Student: The target is a CBS domain protein from Propionibacteriales: MTLVREVMTAGPIGLPEDATLTDAAREMRSKNVGALFTFSDTGVRGMVTDRDIVVRGLAEGADPDTTPVQDVASESLVTVQASSSTDEAARLMQEQGVRRLPVVDGDEVVGLVSLEDLAAR
The starting binder is a nanobody: EVQLVESGGGLVQPGGSLRLSCTTSTSISRFAVTGWYRQAPGKQRELVASIYSPGYIKYADSMKGRFTISRDNARNTVFLEMNNLTTEDTAVYYCNAERLRFSSPSEEYWGQGTQVTVSS

This is the structural model for those sequences.
């Protein structure tokens, strides 16, 4: 049984909600990830993906150097526990129609897992 | 428990430089953001600079070009290099770190502060 923590991208990798789409794209490249958390002054506000930037940002004519990342982010998130099996994570992704899930340990944000992470196992 | 310990403060003449250090008692990579705030006498605490987990850096507008934040994850340390200091930079400088919670507000940790005094 393989655990989510064994294959996930570790760490609370994200940006403040007012960072730009360009900022987000640069960090995605730097960390080789397709998604980032977005933060408000109180904590996690949402998650933004490379697809969000393209489809909800650029395709809508947004200026990537001035548009806040939160404008294209998703705010309703389903999470998976770091101690869950990779089979459970895959099931949740299929049920929720998502390719990525936030990973938590209790309530602490500890990482992000993608379909590609699961396939590499 | 998480502890943040600042060092590097002191007295410096105008035009001088200082390097502040903040060492965390736990792995710095667990924090979503780490950074520096300052509070001058009679003023509100204000952001100086912060560095986010992937490496994204945010500076307060007034710190442009004079201050540099950096991080050494292996040493669990965040730094603030302050150059070309003026008397208006006199303040207590505080290290800050946030641990991200999903359903609850982030957990904030603060150091006790280090005094920076710029005077001739």
């Amino acid at each position: 049984m393989t655990l989510v923590r064994e294959v996930m991208t570790a760490g609370p990798i994200g940006l403040p909600e007012d960072a730009t789409l360009t900022d987000a794209a640069r960090e995605m490249r730097s960390k080789n990830v397709g998604a980032l958390f977005t933060f408000s002054d109180t904590g996690v506000r949402g998650m933004v993906t490379d697809r969000d930037i393209v489809v909800r940002g650029l395709a809508e004519g947004a200026d990537p150097d001035t548009t806040p990342v939160q404008d294209v982010a998703s705010e309703s998130l389903v999470t998976v526990q770091a101690s869950s099996s990779t089979d459970e994570a895959a099931r949740l992704m299929q049920e929720q129609g998502v390719r990525r899930l936030p990973v938590v340990d209790g309530d602490e944000v500890v990482g992000l897992v993608s379909l590609e992470d699961l396939a590499a196992r | 428990e998480v502890q943040l310990v600042e060092s590097g403060g002191g007295l410096v003449q105008p035009g001088g430089s200082l390097r502040l250090s903040c060492t965390t008692s736990t792995s710095i990579s667990r924090f979503a953001v780490t950074g520096w705030y300052r509070q001058a006498p009679g003023k509100q605490r204000e952001l100086v600079a912060s560095i986010y987990s992937p490496g994204y850096i945010k500076y307060a507008d007034s710190m442009k070009g004079r201050f540099t934040i950096s991080r050494d994850n292996a040493r669990n340390t965040v730094f603030l290099e302050m150059n070309n200091l003026t008397t208006e930079d006199t303040a207590v400088y505080y290290c800050n770190a946030e641990r991200l919670r999903f359903s609850s507000p982030s957990e904030e940790y603060w150091g006790q502060g280090t005094q920076v005094t710029v005077s001739s």
How does it sit?

Tutor: CDR2 residues Y52, P54 and Y56 cover the target's I13 to P16 stretch and the adjacent helix. In CDR3, L100 and F102 rest on a hydrophobic surface around target V44 and V109. The binder's R30 and K58 form salt bridges with E108 and D18. Numbering is sequential along each chain, not by an antibody scheme. All structures and binding effects here are computed predictions, not measurements.

Student: With that as the reference, what about F to M at position 31 and S to E at position 104?

Tutor: Predicted affinity holds about steady. Either residue at 31 only grazes target P12. The binder's E104 keeps its backbone hydrogen bond to target D107 but loses serine's side-chain bond. The reference stays.

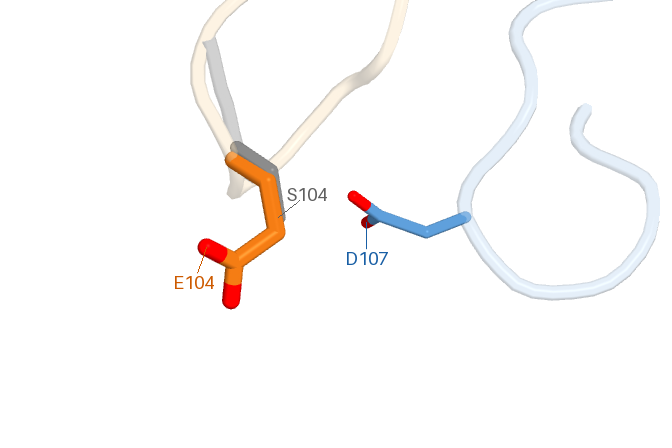
S to E at position 104 beside target D107, with the old side chain gray, the new one orange and target residues blue. In every panel, a dashed line is a polar contact in that particular model; only those that persist from model to model count as bonds in the text.

Student: And Y to E at position 56, R to I at position 101 and S to K at position 106?

Tutor: This design is predicted to bind far worse, and has no reliable placement. The binder's Y56 lies against target L15, P16, A19, D23 and E27, so glutamate there may be repelled by the acids, though the other mutations could also matter.

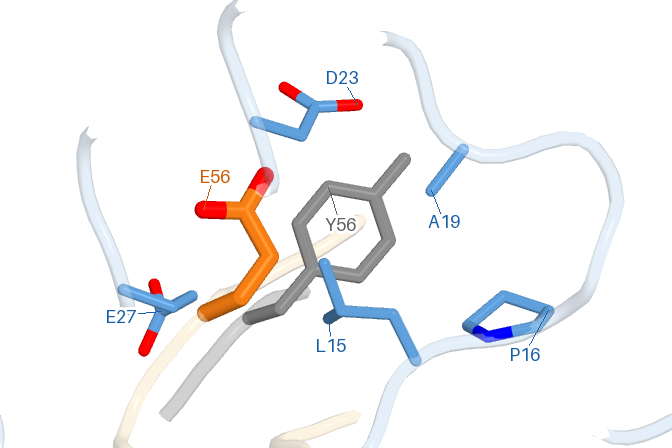
Y to E at position 56, with target L15, P16, A19, D23 and E27.

Student: What about Y to K at position 52 with L to Q at position 100?

Tutor: Predicted affinity falls sharply, and the binding position becomes uncertain. Both original residues touch target F39, with Y52 also covering L15 and P16, and L100 reaching P12, V44 and V109. Polar replacements probably suit these greasy surfaces poorly.

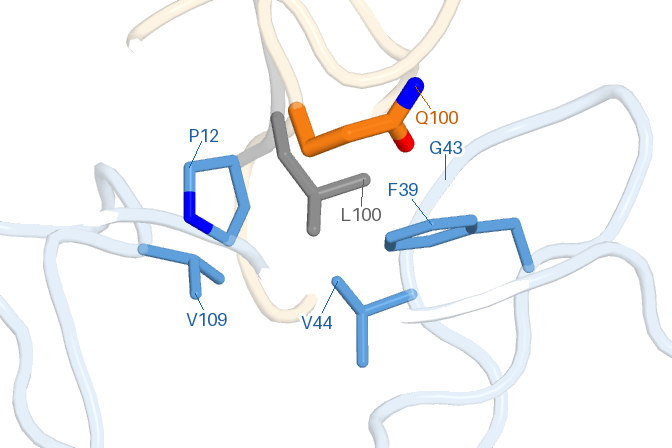
L to Q at position 100, with target P12, F39, G43, V44 and V109.

Student: Suppose we take Y to F at position 52, P to N at position 54 and P to L at position 105.

Tutor: The modelled interface deteriorates badly, leaving no trustworthy arrangement to inspect. Phenylalanine keeps the ring, but losing both prolines may loosen the loops. The binder's P54 normally touches target I13, G14, E27 and K31, whereas P105 just brushes T42.

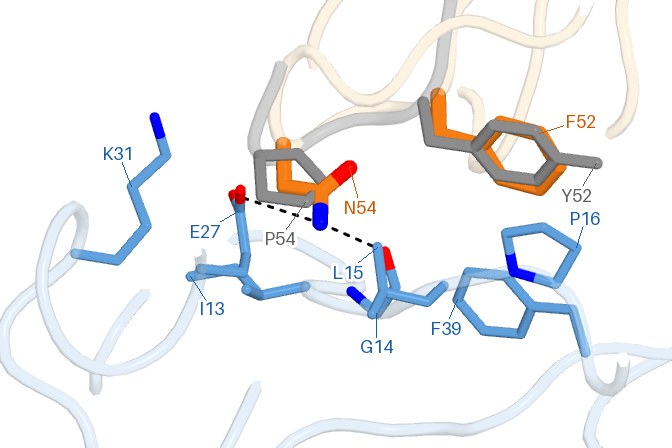
P to N at position 54 and Y to F at position 52, with target I13 to P16, E27, K31 and F39.

Student: How about P to F at position 54, R to K at position 101 and S to E at position 104?

Tutor: Predicted affinity falls. The binder's F54 reaches target L36 but leaves G14, and Y56 loses E27, suggesting that the larger ring displaces CDR2. K101 keeps arginine's contacts, while E104 sits near the like-charged target D107.

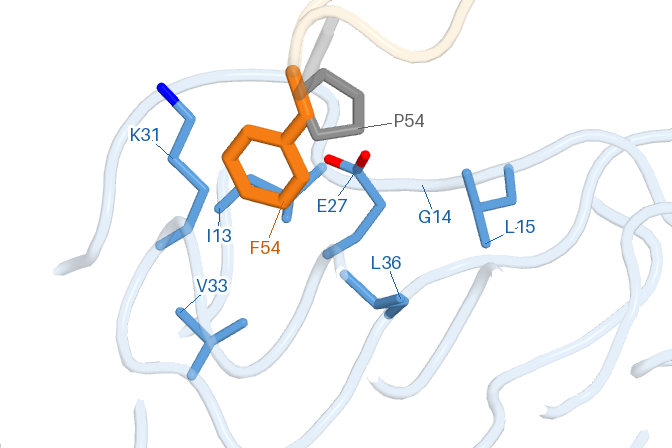
P to F at position 54, with target I13, G14, E27, K31 and L36.

Student: And A to M at position 32 with P to R at position 54?

Tutor: That design is predicted to bind worse. M32 adds contact with target I13 and G14, but R54 keeps only K31, another positive residue. The binder's K58 also loses its salt bridge to D18. Repulsion and bulk may both unsettle CDR2.

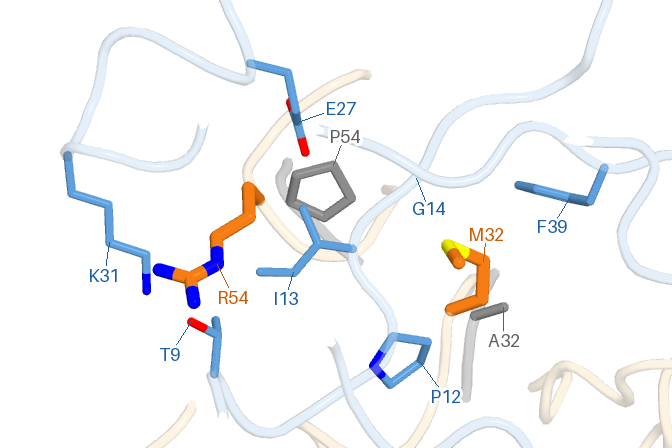
P to R at position 54 and A to M at position 32, with target P12, I13, G14, K31 and F39.

Student: What does S to D at position 104 do alone?

Tutor: It leaves predicted affinity essentially unchanged. Aspartate gives up the side-chain hydrogen bond and brings negative charge near target D107, but the backbone bond survives. This side chain appears to matter little, and the starting design remains the reference.

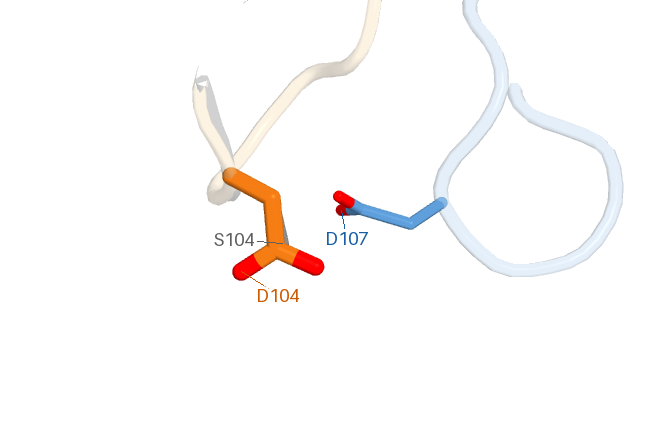
S to D at position 104, beside target D107.

Student: And S to R at position 103?

Tutor: Predicted affinity rises, making this the new reference. The contacts don't explain it: R103 keeps only the backbone bond to target D107, and the binder's S104 and S106 lose backbone bonds to D107 and T42. Positive charge may suit this acidic region, although no salt bridge from R103 appears.

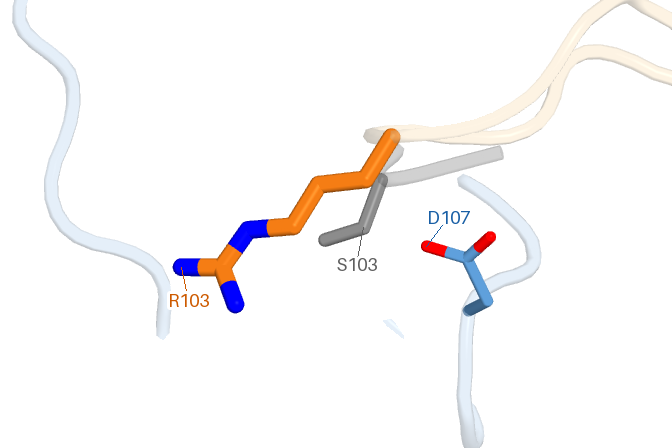
S to R at position 103, beside target D107.

Student: On that reference, what about Y to V at position 56 with P to D at position 105?

Tutor: It is predicted to bind far worse, with no dependable docking position. Valine may be too short to span target L15 and the helix bearing D23 and E27. Aspartate also replaces a proline lying against target T42, so the cause is unresolved.

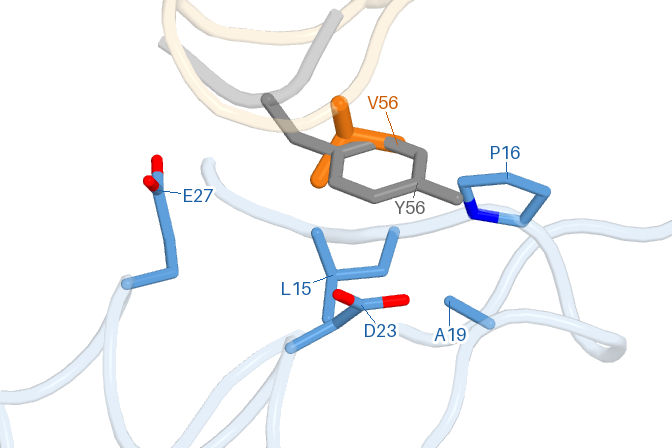
Y to V at position 56, with target L15, P16, A19, D23 and E27.

Student: What follows from Y to W at position 52 and R to E at position 99?

Tutor: A steep fall in predicted affinity. W52 keeps target P16 and F39 and adds L15, while E99 turns a salt bridge with target E108 into a meeting of like charges. That reversal is the likelier cause, but tryptophan's bulk could contribute.

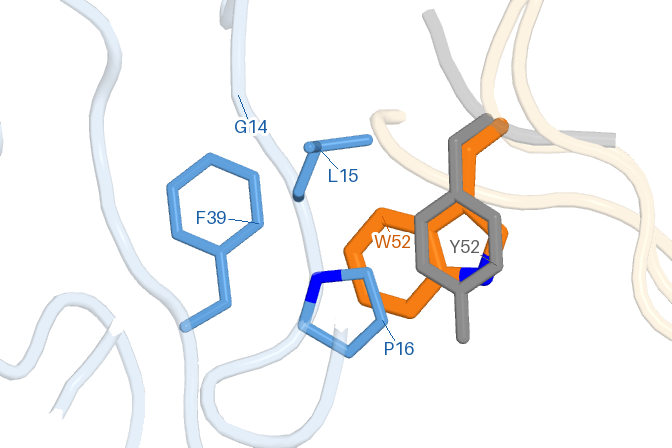
Y to W at position 52, with target G14, L15, P16 and F39.

Student: And F to L at position 102 alone?

Tutor: The modelled interface deteriorates. Leucine still touches target T79 and V104 but loses V44, L77 and V109. Being hydrophobic is apparently not enough here, and the broad ring seems needed to fill the site.

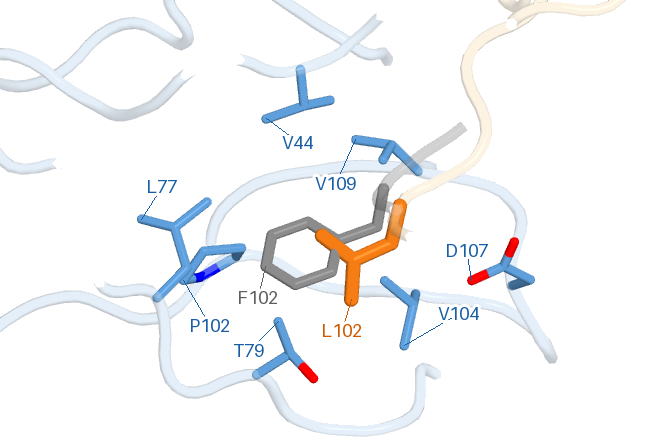
F to L at position 102, with target V44, L77, T79, V104 and V109.

Student: What about S to N at position 53 with Y to L at position 56?

Tutor: The pair is predicted to bind better and becomes the reference. N53 settles against target P12 and I13, which serine hardly reaches. L56 gives up P16 and A19 but keeps L15, D23 and E27, and the backbones of L56 and G55 now hydrogen-bond to target E27. CDR2 seems to seat more snugly, though neither mutation can take sole credit.

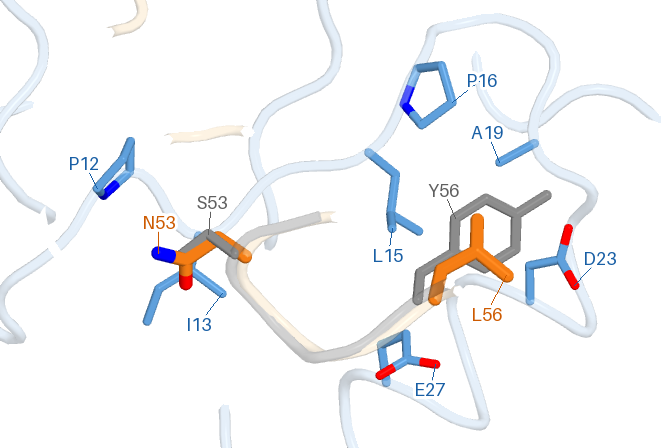
Y to L at position 56 and S to N at position 53, with target P12, I13, L15, D23 and E27.

Student: Then L to A at position 56 and R to H at position 101?

Tutor: Predicted affinity falls a long way. A56 loses target L15 and D23 and scarcely reaches E27, probably leaving a gap. H101 touches target D107 and E108 but lacks the backbone bond that R101 makes to V44 in the reference. Either loss could matter.

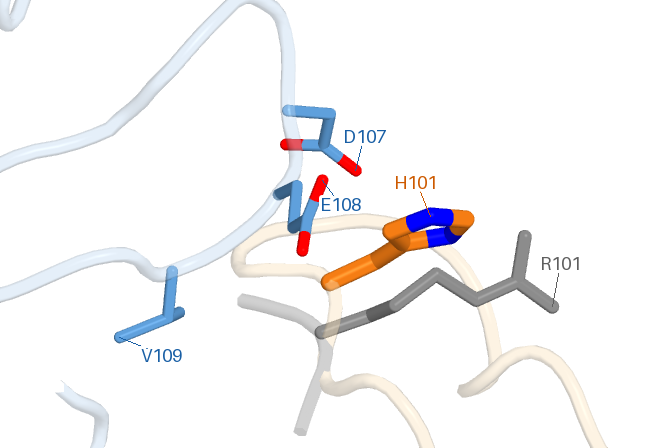
R to H at position 101, with target D107, E108 and V109.

Student: How about A to V at position 32, K to R at position 58 and R to K at position 99?

Tutor: The modelled interface improves, and all three carry forward. V32 adds target G14 to P12 and F39, perhaps filling a small space. R58 preserves the salt bridge to D18, while K99 touches E108 without arginine's salt bridge. Their separate contributions are unknown.

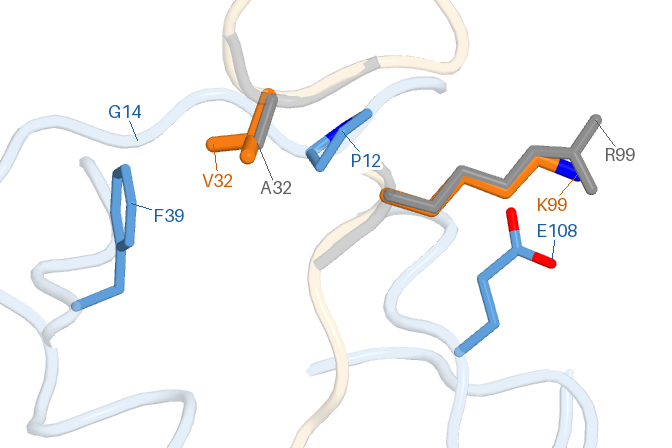
A to V at position 32 and R to K at position 99, with target P12, G14, F39 and E108.

Student: And F to Y at position 102?

Tutor: Predicted affinity is about level, so phenylalanine stays. Tyrosine keeps most ring contacts, loses target L77 and gains a hydrogen bond to the backbone of target S76, apparently an even trade.

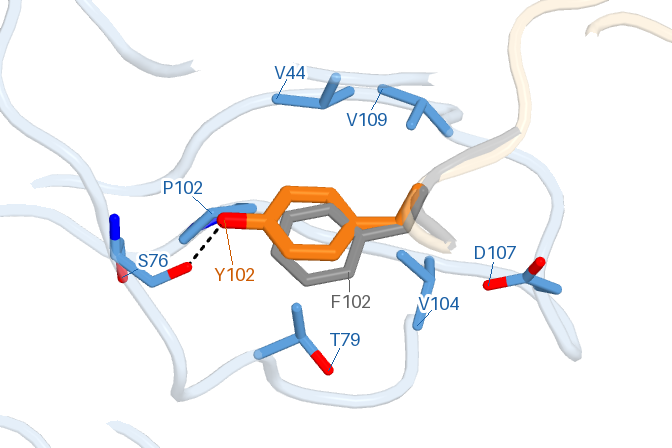
F to Y at position 102, with target V44, S76, T79, V104 and V109.

Student: Which design is best overall?

Tutor: The current reference, with V32, N53, L56, R58, K99 and R103. It is predicted to bind far better than the start, with a confidently modelled interface.
Its sequence: EVQLVESGGGLVQPGGSLRLSCTTSTSISRFVVTGWYRQAPGKQRELVASIYNPGLIRYADSMKGRFTISRDNARNTVFLEMNNLTTEDTAVYYCNAEKLRFRSPSEEYWGQGTQVTVSS

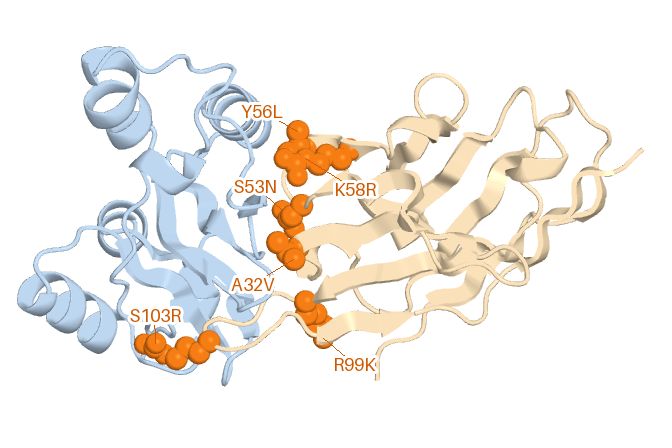
The final complex, with the target pale blue, the binder pale orange and side chains that differ from the start as orange spheres.

Student: So what does this target want from a binder?

Tutor: The predictions favor an aromatic ring at binder position 102 and leucine at 100, covering the hydrophobic surface around target V44 and V109, with CDR3 backbone bonds holding the loop alongside. In CDR2 they favor Y52, a compact P54, and N53 paired with L56, with a small hydrophobic residue at 32 nearby. Positive side chains at 30, 58, 99 and 103 suit the acidic surroundings, while 31 and 104 tolerate the changes tried.

They disfavor leucine at 102. They also point away from bulk at 54, short or acidic residues at 56, polar replacements at 52 and 100, and an acid at 99, though those lessons are less certain because the mutations come in combinations.